The target was colipase-like protein 2 from Jaculus jaculus.

Target sequence: NIGDRCSHHTECLSACCLLDLDRRGAFCSSKAGRGMSCLPQTRAAINFICPCRMGLTCTSKDMICPRRCHLI

Starting binder sequence: SPEEAKFILEILEEAVELFKVHPNLSRSKVEFIFDVVLEKIKGNKKLFKKMEKIKKRVLKSKNPSKEALKAFIKAYEDFKKEN

This is the structural model for those sequences.
Amino acid sequence: NIGDRCSHHTECLSACCLLDLDRRGAFCSSKAGRGMSCLPQTRAAINFICPCRMGLTCTSKDMICPRRCHLI
Amino acid sequence: SPEEAKFILEILEEAVELFKVHPNLSRSKVEFIFDVVLEKIKGNKKLFKKMEKIKKRVLKSKNPSKEALKAFIKAYEDFKKEN
Repeated sequence: NIGDRCSHHTECLSACCLLDLDRRGAFCSSKAGRGMSCLPQTRAAINFICPCRMGLTCTSKDMICPRRCHLI
Repeated sequence: SPEEAKFILEILEEAVELFKVHPNLSRSKVEFIFDVVLEKIKGNKKLFKKMEKIKKRVLKSKNPSKEALKAFIKAYEDFKKEN
């Protein structure tokens, strides 16, 4: 259901209900792949940034750089 | 409550990360993000009022995207010290 409008990440097969700043809504999106920006999943219904797919860890080099997905 | 404080810190950190990923957002997109954050934190009246004031200051600035990043970092740090 990628691209479907959502209100909560549990509505999405991907488990990410991503905020879209251009469309001003939230839509089911793929989890972040290697090298992509990420955040860990929280209790929040709508994700600002998707968590990493399985096998990847969401970290940053320092406090200035965005978090990205890396191989475990 | 510790659980509510943790949730709020997570929301503030998410906002910080979003502004790191998108460093040159328009004033209207910055406003939209503030409104999403305000809705998420509305259960904490003290923080809600503080963030409303910060939103107004940021949106009046010459570079709202950069000022928003700084503001959310400070809000995170301030809230963490208090809770």

All structures and effects described here were computed, and none rests on a binding measurement.

## Candidate 1

F7I + K29Y + K40R altered both interface helices of the starting minibinder, which was the current lead. Phe7, in helix 1, had rested against target Arg43 and Ala44. In helix 2, Lys29 had touched target Leu21 and formed a salt bridge with Asp22, while Lys40 had met target Phe48 and hydrogen-bonded to the Ile46 backbone. Predicted affinity fell sharply. No reliable bound arrangement emerged, and the loss could not be assigned to any one replacement.

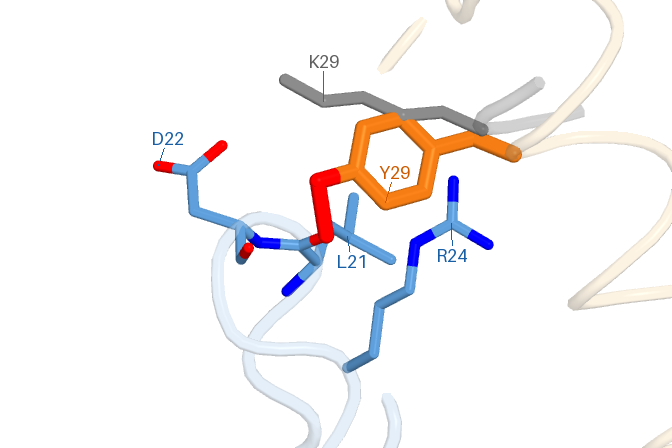
K29Y is shown near target Leu21, Asp22 and Arg24, with the old side chain gray, the new one orange and target residues blue. Dashes in these pictures mark polar contacts in a single prediction; the text counts only contacts that most of the models share.

## Candidate 2

E13N removed the charge from a helix 1 glutamate that had paired with target Arg67. Predicted affinity was essentially unchanged, and the current lead stayed. Asn13 only grazed target Leu39, and binder Glu17 lost contacts with the target's Ile49, Pro66 and Arg67 backbone. The original salt bridge thus appeared dispensable, as solvent-exposed ion pairs often are.

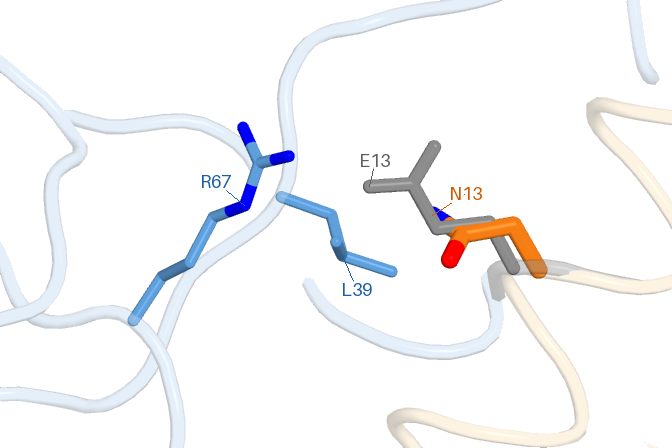
E13N is shown with target Leu39 and Arg67.

## Candidate 3

A15K put a long, charged side chain in place of a helix 1 alanine at the fringe of target Phe48. The candidate had much lower predicted affinity and could not be placed on the target with confidence. Lysine may have crowded a space suited to a methyl group, or brought a charge into nonpolar surroundings.

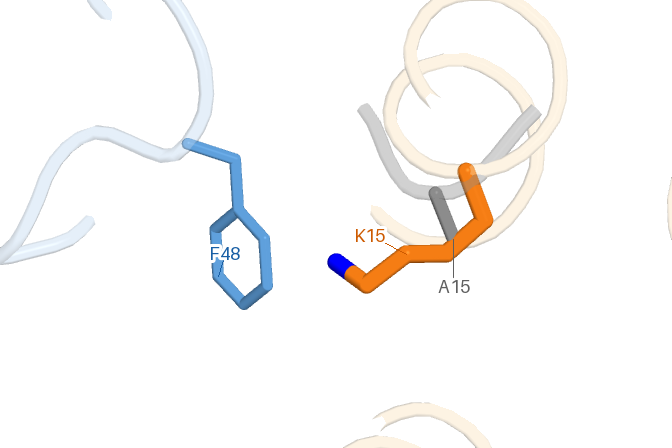
A15K is shown beside target Phe48.

## Candidate 4

K40Q replaced the helix 2 lysine that had lain against target Phe48 and bonded to the Ile46 backbone. Predicted affinity held about level, so the replacement was not kept. Gln40 made only glancing contact with target Ala44 and Phe48, and binder Glu17 no longer lay against target Arg67. The lysine's hydrogen bond seemed to contribute little.

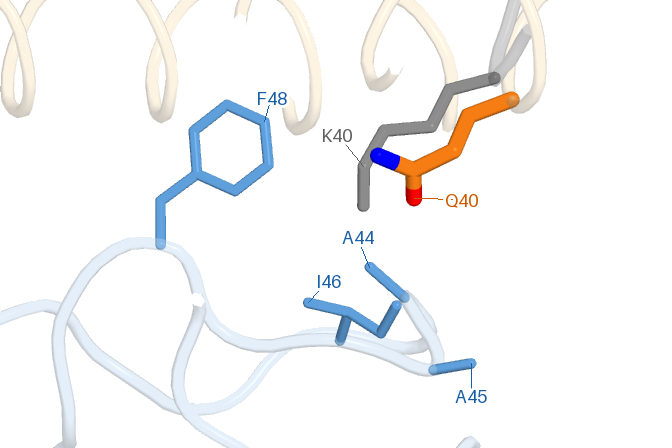
K40Q is shown with target Ala44, Ala45, Ile46 and Phe48.

## Candidate 5

E3Q neutralized a glutamate near the start of helix 1 that had engaged target Arg43 through a salt bridge and a backbone hydrogen bond. There was no appreciable change in predicted affinity, and the current lead remained. Gln3 merely brushed that arginine, suggesting that this peripheral pairing added little.

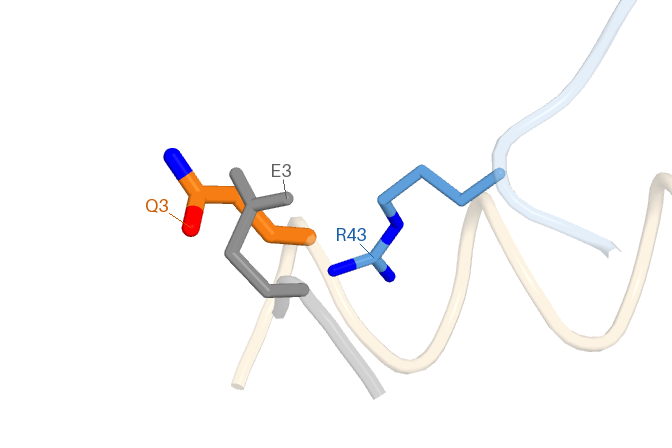
E3Q is shown beside target Arg43.

## Candidate 6

E14R reversed the charge of a helix 1 residue that had touched target Leu39 and Phe48 and hydrogen-bonded to Thr42. Predicted affinity rose, and this candidate became the current lead.

Arg14 lay against all of those residues and also bonded to the backbone of target Pro40 and Gln41. Binder Glu10 gained hydrogen bonds to target Thr42 and the Arg43 backbone, although binder Glu3 lost its backbone bond and Glu17 drew away from target Ile49 and Pro66. The gain may have come from arginine's ability to reach the loop's carbonyls while its aliphatic stem covered nonpolar surface.

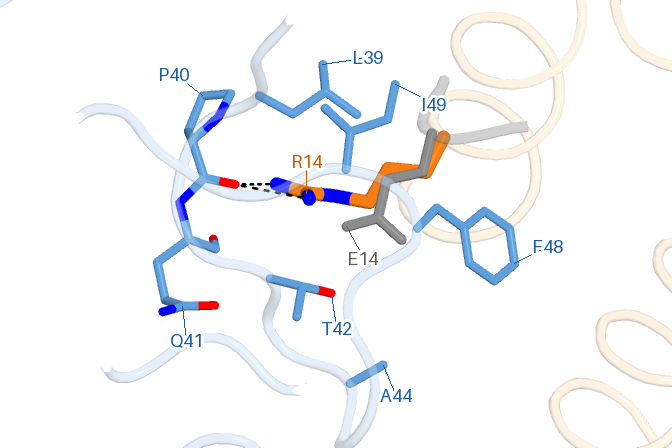
E14R is shown with target Leu39, Pro40, Gln41, Thr42 and Phe48.

## Candidate 7

F7E substituted an acid for the helix 1 ring that had rested against target Arg43 and Ala44. A large fall in predicted affinity followed. Glu7 found no lasting partner despite the nearby arginine, and binder Glu10 lost its hydrogen bonds to target Thr42 and Arg43. A bond gained between binder Ser28 and target Arg24 did not compensate. The broad phenyl ring had probably steadied this end of the interface in a way that a flexible carboxylate could not.

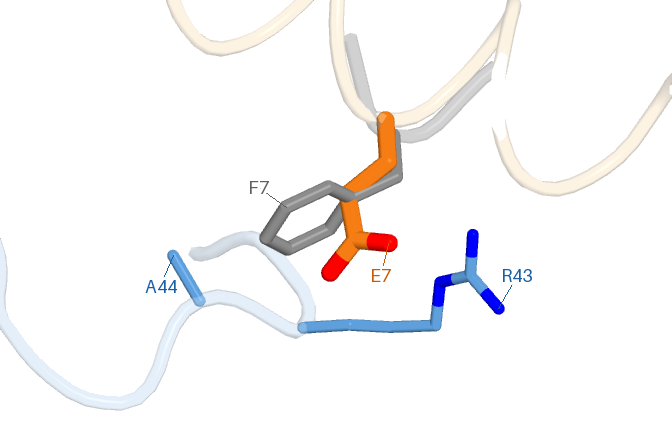
F7E is shown with target Arg43 and Ala44.

## Candidate 8

E10L + E17L + V37I exchanged two helix 1 acids for leucines and enlarged a helix 2 valine. Glu10 had bonded to target Thr42 and Arg43, Glu17 had touched target Leu39, and Val37 had met target Phe48. Predicted affinity was far lower, and the modelling gave no trustworthy complex. Lost polar interactions or crowding near Phe48 could have been responsible, but the effects were not separable.

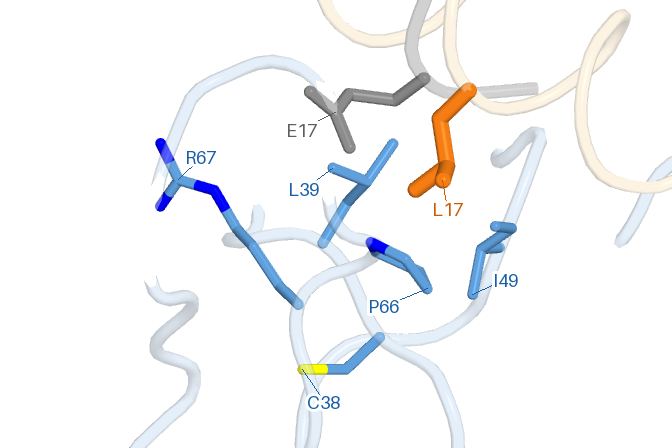
E17L is shown with target Leu39, Ile49, Pro66 and Arg67.

## Candidate 9

E10D + E13R + F32N altered Glu10, the partner of target Thr42 and Arg43, and Glu13, the partner of target Arg67. It also removed the helix 2 ring that had covered target Leu19, Leu21 and Arg24. Predicted affinity fell steeply.

Asp10 kept only faint contact with its partners, and Arg13 had none that persisted. Asn32 touched target Arg24 and bonded to the Asp20 backbone but left the leucines, while binder Leu25 also lost target Leu21. New contacts elsewhere, including a salt bridge from binder Asp35 to target Arg24, did not make up for this. Reduced nonpolar cover was a plausible cause, though it was not isolated.

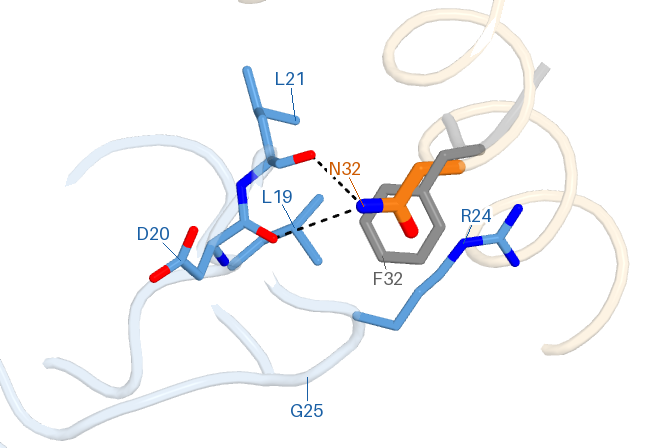
F32N is shown with target Leu19, Asp20, Leu21 and Arg24.

## Candidate 10

F32V alone shrank the side chain lying across target Leu19, Leu21 and Arg24 while keeping it nonpolar. Predicted affinity came out much lower. Val32 still met Leu21 and Arg24 but did not reach Leu19, and binder Ser28 lost a backbone hydrogen bond with target Arg24. Hydrophobicity alone seemed insufficient here, since the site apparently needed the breadth of a ring. Valine's poor helix propensity may also have contributed.

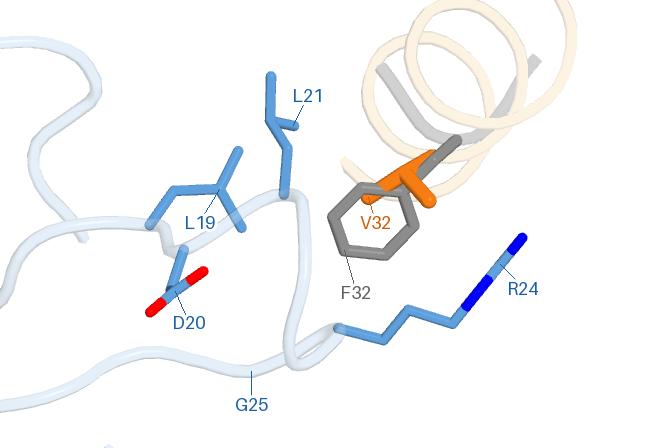
F32V is shown with target Leu19, Leu21 and Arg24.

## Candidate 11

E10D + R14D + F32Y placed two aspartates in helix 1 and added a hydroxyl to the helix 2 ring. Glu10 had bonded to target Thr42 and Arg43, Arg14 to the backbone of target Pro40 and Gln41, and Phe32 had covered target Leu19, Leu21 and Arg24. Predicted affinity was higher, and all three replacements were carried into the new current lead.

Tyr32 preserved the ring's contacts and added hydrogen bonds to the backbone of target Arg24 and Gly25. Asp10 touched target Thr42, and Asp14 touched target Leu39 and Phe48, both without the earlier hydrogen bonds. Binder Glu17 regained target Ile49, Pro66 and the Arg67 backbone. Either the hydroxyl or a reseating of helix 1 might have helped, and no replacement could be credited alone.

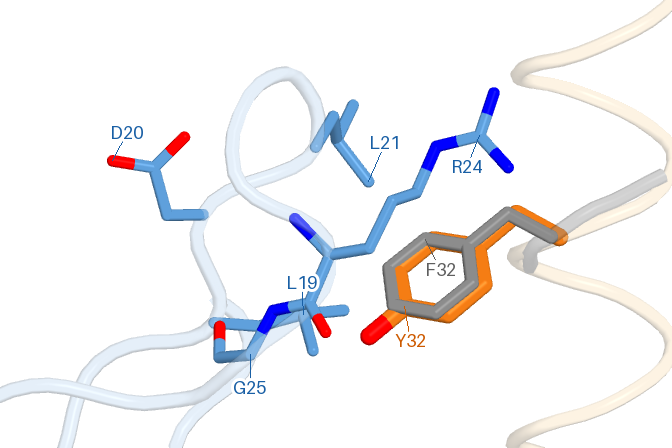
F32Y is shown with target Leu19, Leu21, Arg24 and Gly25.

## Candidate 12

K6Y introduced a ring at a helix 1 position where lysine had made no persistent contact with the target. Predicted affinity fell. Tyr6 likewise found no partner, while binder Glu17 lost close contact with target Ile49, Pro66 and Arg67. The local contacts did not explain this distant effect.

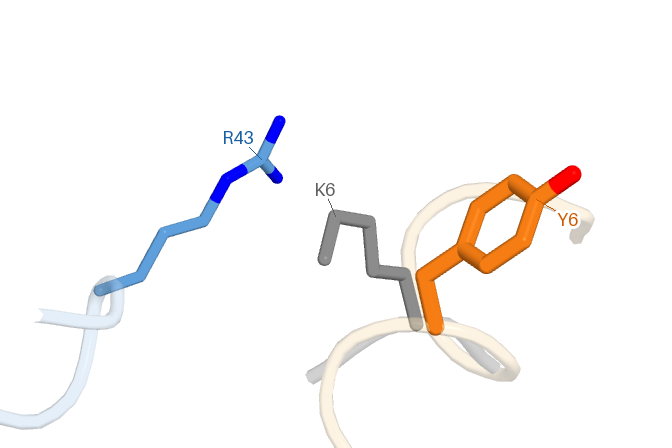
K6Y is shown near target Arg43.

## Candidate 13

D14Q + H22N + Y32F changed Asp14, which had touched target Leu39 and Phe48, and the loop residue His22, which had skimmed target Leu21. It also removed the hydroxyl of Tyr32, the residue bonded to the backbone of target Arg24 and Gly25. The result was a much lower predicted affinity.

Gln14 kept the old contacts and added a bond to the Phe48 backbone, whereas Asn22 had no stable partner. Phe32 retained the ring contacts without the hydrogen bonds. Binder Glu17, Val21 and Lys40 lost target Pro66, Ile49 and Phe48, respectively. The outcome was consistent with a useful tyrosine hydroxyl, but the accompanying replacements left that uncertain.

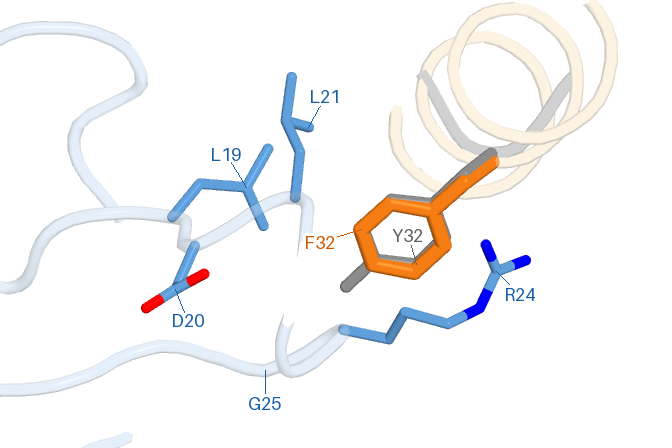
Y32F is shown with target Leu19, Leu21, Arg24 and Gly25.

## Candidate 14

E17K reversed the charge of the helix 1 glutamate that had nestled among target Leu39, Ile49, Pro66 and Arg67 and bonded to the Arg67 backbone. Predicted affinity dropped considerably. Of those partners Lys17 kept only Leu39, bonding instead to the backbone of target Met63 and Cys65. Binder Lys20 lost its own bond to Met63, and binder Val21 left target Ser37. Lysine cannot accept a hydrogen bond from a backbone amide, and its charge probably suited the neighborhood of Arg67 poorly.

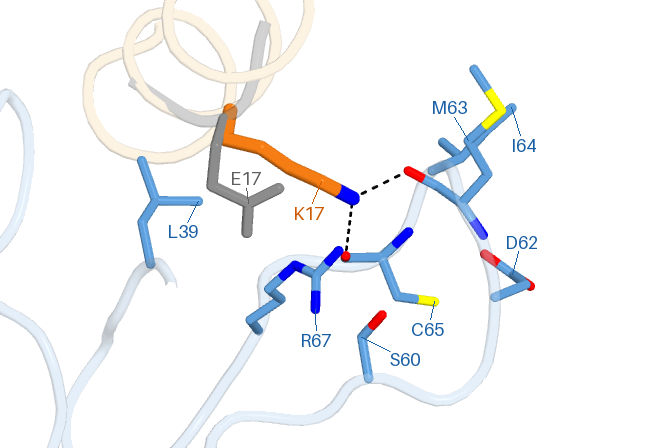
E17K is shown with target Leu39, Met63, Cys65 and Arg67.

## Candidate 15

Y32R replaced the helix 2 tyrosine that had covered target Leu19, Leu21 and Arg24 and bonded to the adjacent backbone. Predicted affinity was markedly lower. Arg32 hydrogen-bonded to the backbone of target Asp20, Arg23 and Gly25 and still touched Arg24, but it abandoned both leucines. As with asparagine at this position, polar bonds apparently could not substitute for an aromatic face over the nonpolar patch.

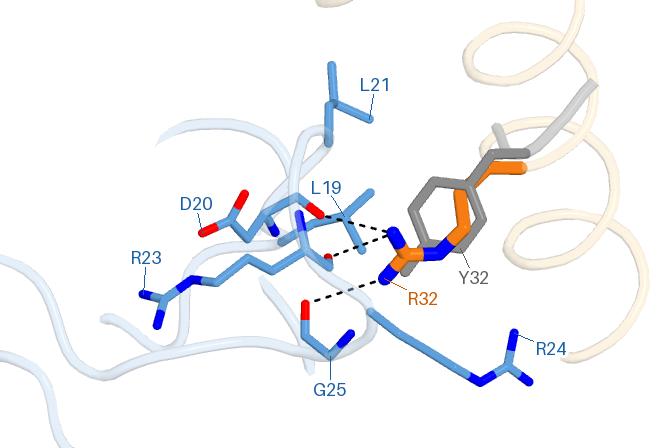
Y32R is shown with target Leu19, Asp20, Leu21, Arg23, Arg24 and Gly25.

## Candidate 16

E13D shortened the helix 1 acid paired with target Arg67 by one methylene group. Predicted affinity rose, making this candidate the current lead. Asp13 retained the salt bridge, and binder Glu17 now formed one with the same arginine. The shorter side chain may have held Arg67 where both acids could reach it. That would fit the neutral result of E13N, since the benefit would then lie in the shared geometry more than in a lone ion pair.

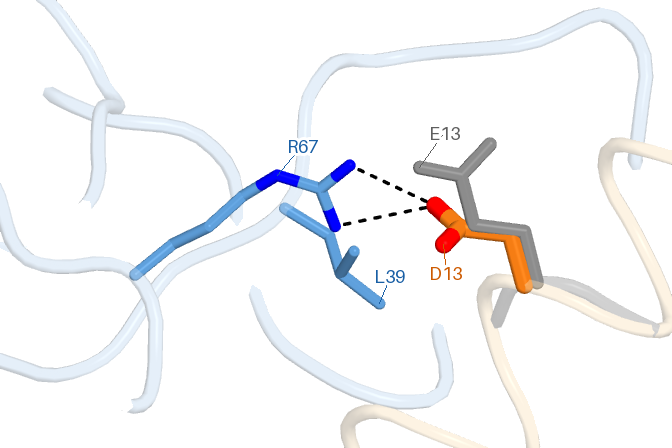
E13D is shown with target Leu39 and Arg67.

## Candidate 17

D14V + S28W + K29D affected both helices. Asp14 had touched target Leu39 and Phe48, Ser28 had hydrogen-bonded to target Arg24, and Lys29 had met target Leu21 and paired with Asp22. Predicted affinity fell a long way, and the binder's position on the target was left unresolved. Tryptophan's bulk or repulsion between Asp29 and target Asp22 might have contributed, but neither was tested alone.

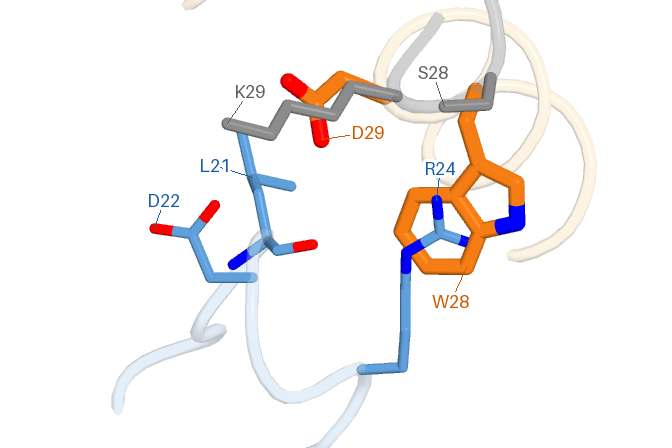
S28W and K29D are shown near target Leu21, Asp22 and Arg24, with the variant laid onto the earlier design's pose.

## Candidate 18

E17Q + K20D + K29E neutralized one acid and turned two lysines into acids. Glu17 had paired with target Arg67 amid Leu39, Ile49 and Pro66. Lys20, also in helix 1, had bonded to the target's Met63 backbone and touched Ile64 and Pro66, while Lys29 had paired with target Asp22. Predicted affinity was far below that of the current lead.

Gln17 retained only target Leu39, and Asp20 of the binder scarcely reached target Ile64 and Pro66. Glu29 still touched target Leu21 but placed a like charge beside Asp22. Each replacement removed a polar interaction, so all may have shared in the loss.

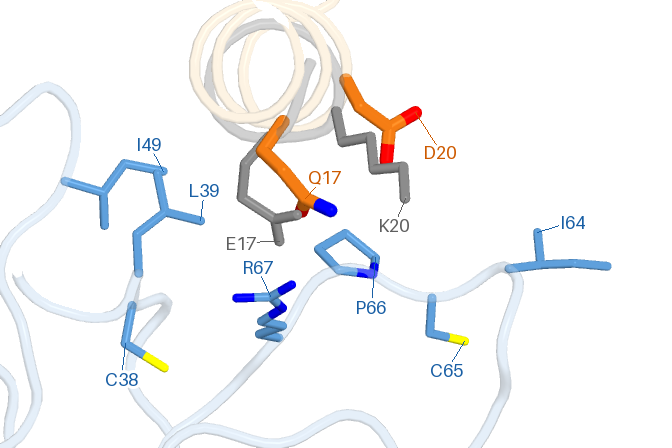
E17Q and K20D are shown with target Leu39, Ile49, Ile64, Pro66 and Arg67.

## Candidate 19

E17W put a large ring in place of the glutamate that had touched target Leu39, Ile49 and Pro66 and engaged both the side chain and backbone of Arg67. Predicted affinity fell substantially. Trp17 lay against target Leu39, Cys65 and Pro66 but made no bond to Arg67, and binder Asp13 lost its salt bridge too. Added nonpolar surface apparently could not offset the loss of the acidic arrangement around that arginine.

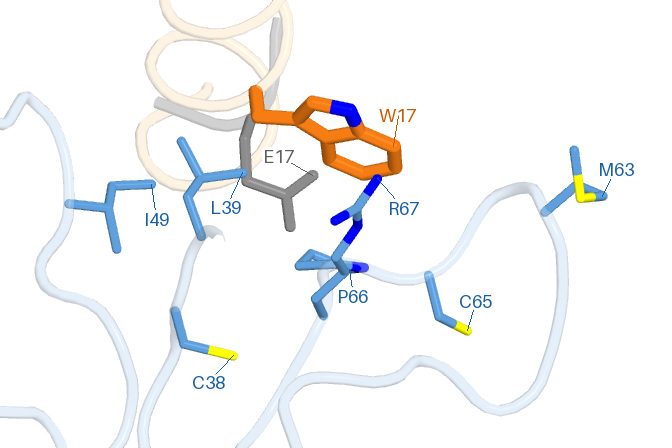
E17W is shown with target Leu39, Cys65, Pro66 and Arg67.

## The resulting design

Candidate 16 was the best design overall. It differed from the start by E10D + E13D + E14D + F32Y, had a much higher predicted affinity, and was modelled with a confident interface.

Final binder sequence: SPEEAKFILDILDDAVELFKVHPNLSRSKVEYIFDVVLEKIKGNKKLFKKMEKIKKRVLKSKNPSKEALKAFIKAYEDFKKEN

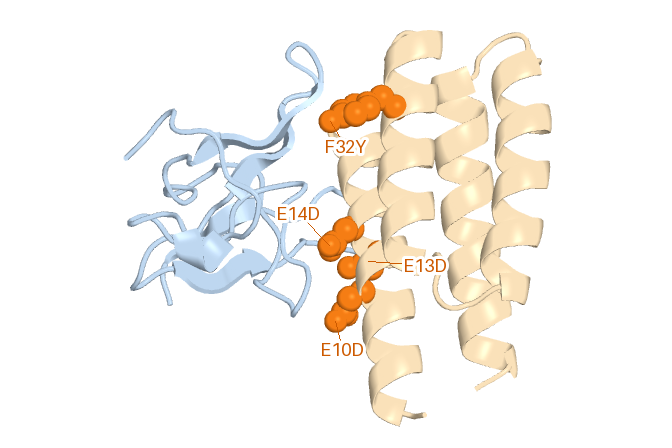
The whole final complex is shown with the target pale blue, the binder pale orange and side chains that differ from the start as orange spheres.

## What the target wanted from a binder

The predictions favored an aromatic ring at binder position 32, spread over target Leu19, Leu21 and Arg24. Tyrosine also reached the target backbone, although its advantage over phenylalanine was never isolated. Valine and arginine each lowered predicted affinity sharply.

Near target Arg67, the predictions favored aspartate at binder position 13 and glutamate at 17, where lysine and tryptophan both fared badly. They also favored phenylalanine over an acid at binder position 7, against target Arg43. Binder position 14, facing target Leu39 and Phe48, accepted either charge: arginine helped alone, and aspartate succeeded alongside Asp10 and Tyr32.

Binder Leu18, Val36 and Val37 gave nonpolar cover to target Phe48, while Leu25 and Ile33 covered target Leu21 and Val21 met target Ile49, though none was varied alone. Binder Lys20 and Lys29 suited the target's Met63 backbone and Asp22, with evidence against acids there coming only from combined replacements. Binder positions 3 and 40 tolerated glutamine. The predictions argued against lysine in place of binder Ala15, tyrosine in place of Lys6, and trading the ring at position 32 for additional hydrogen bonds.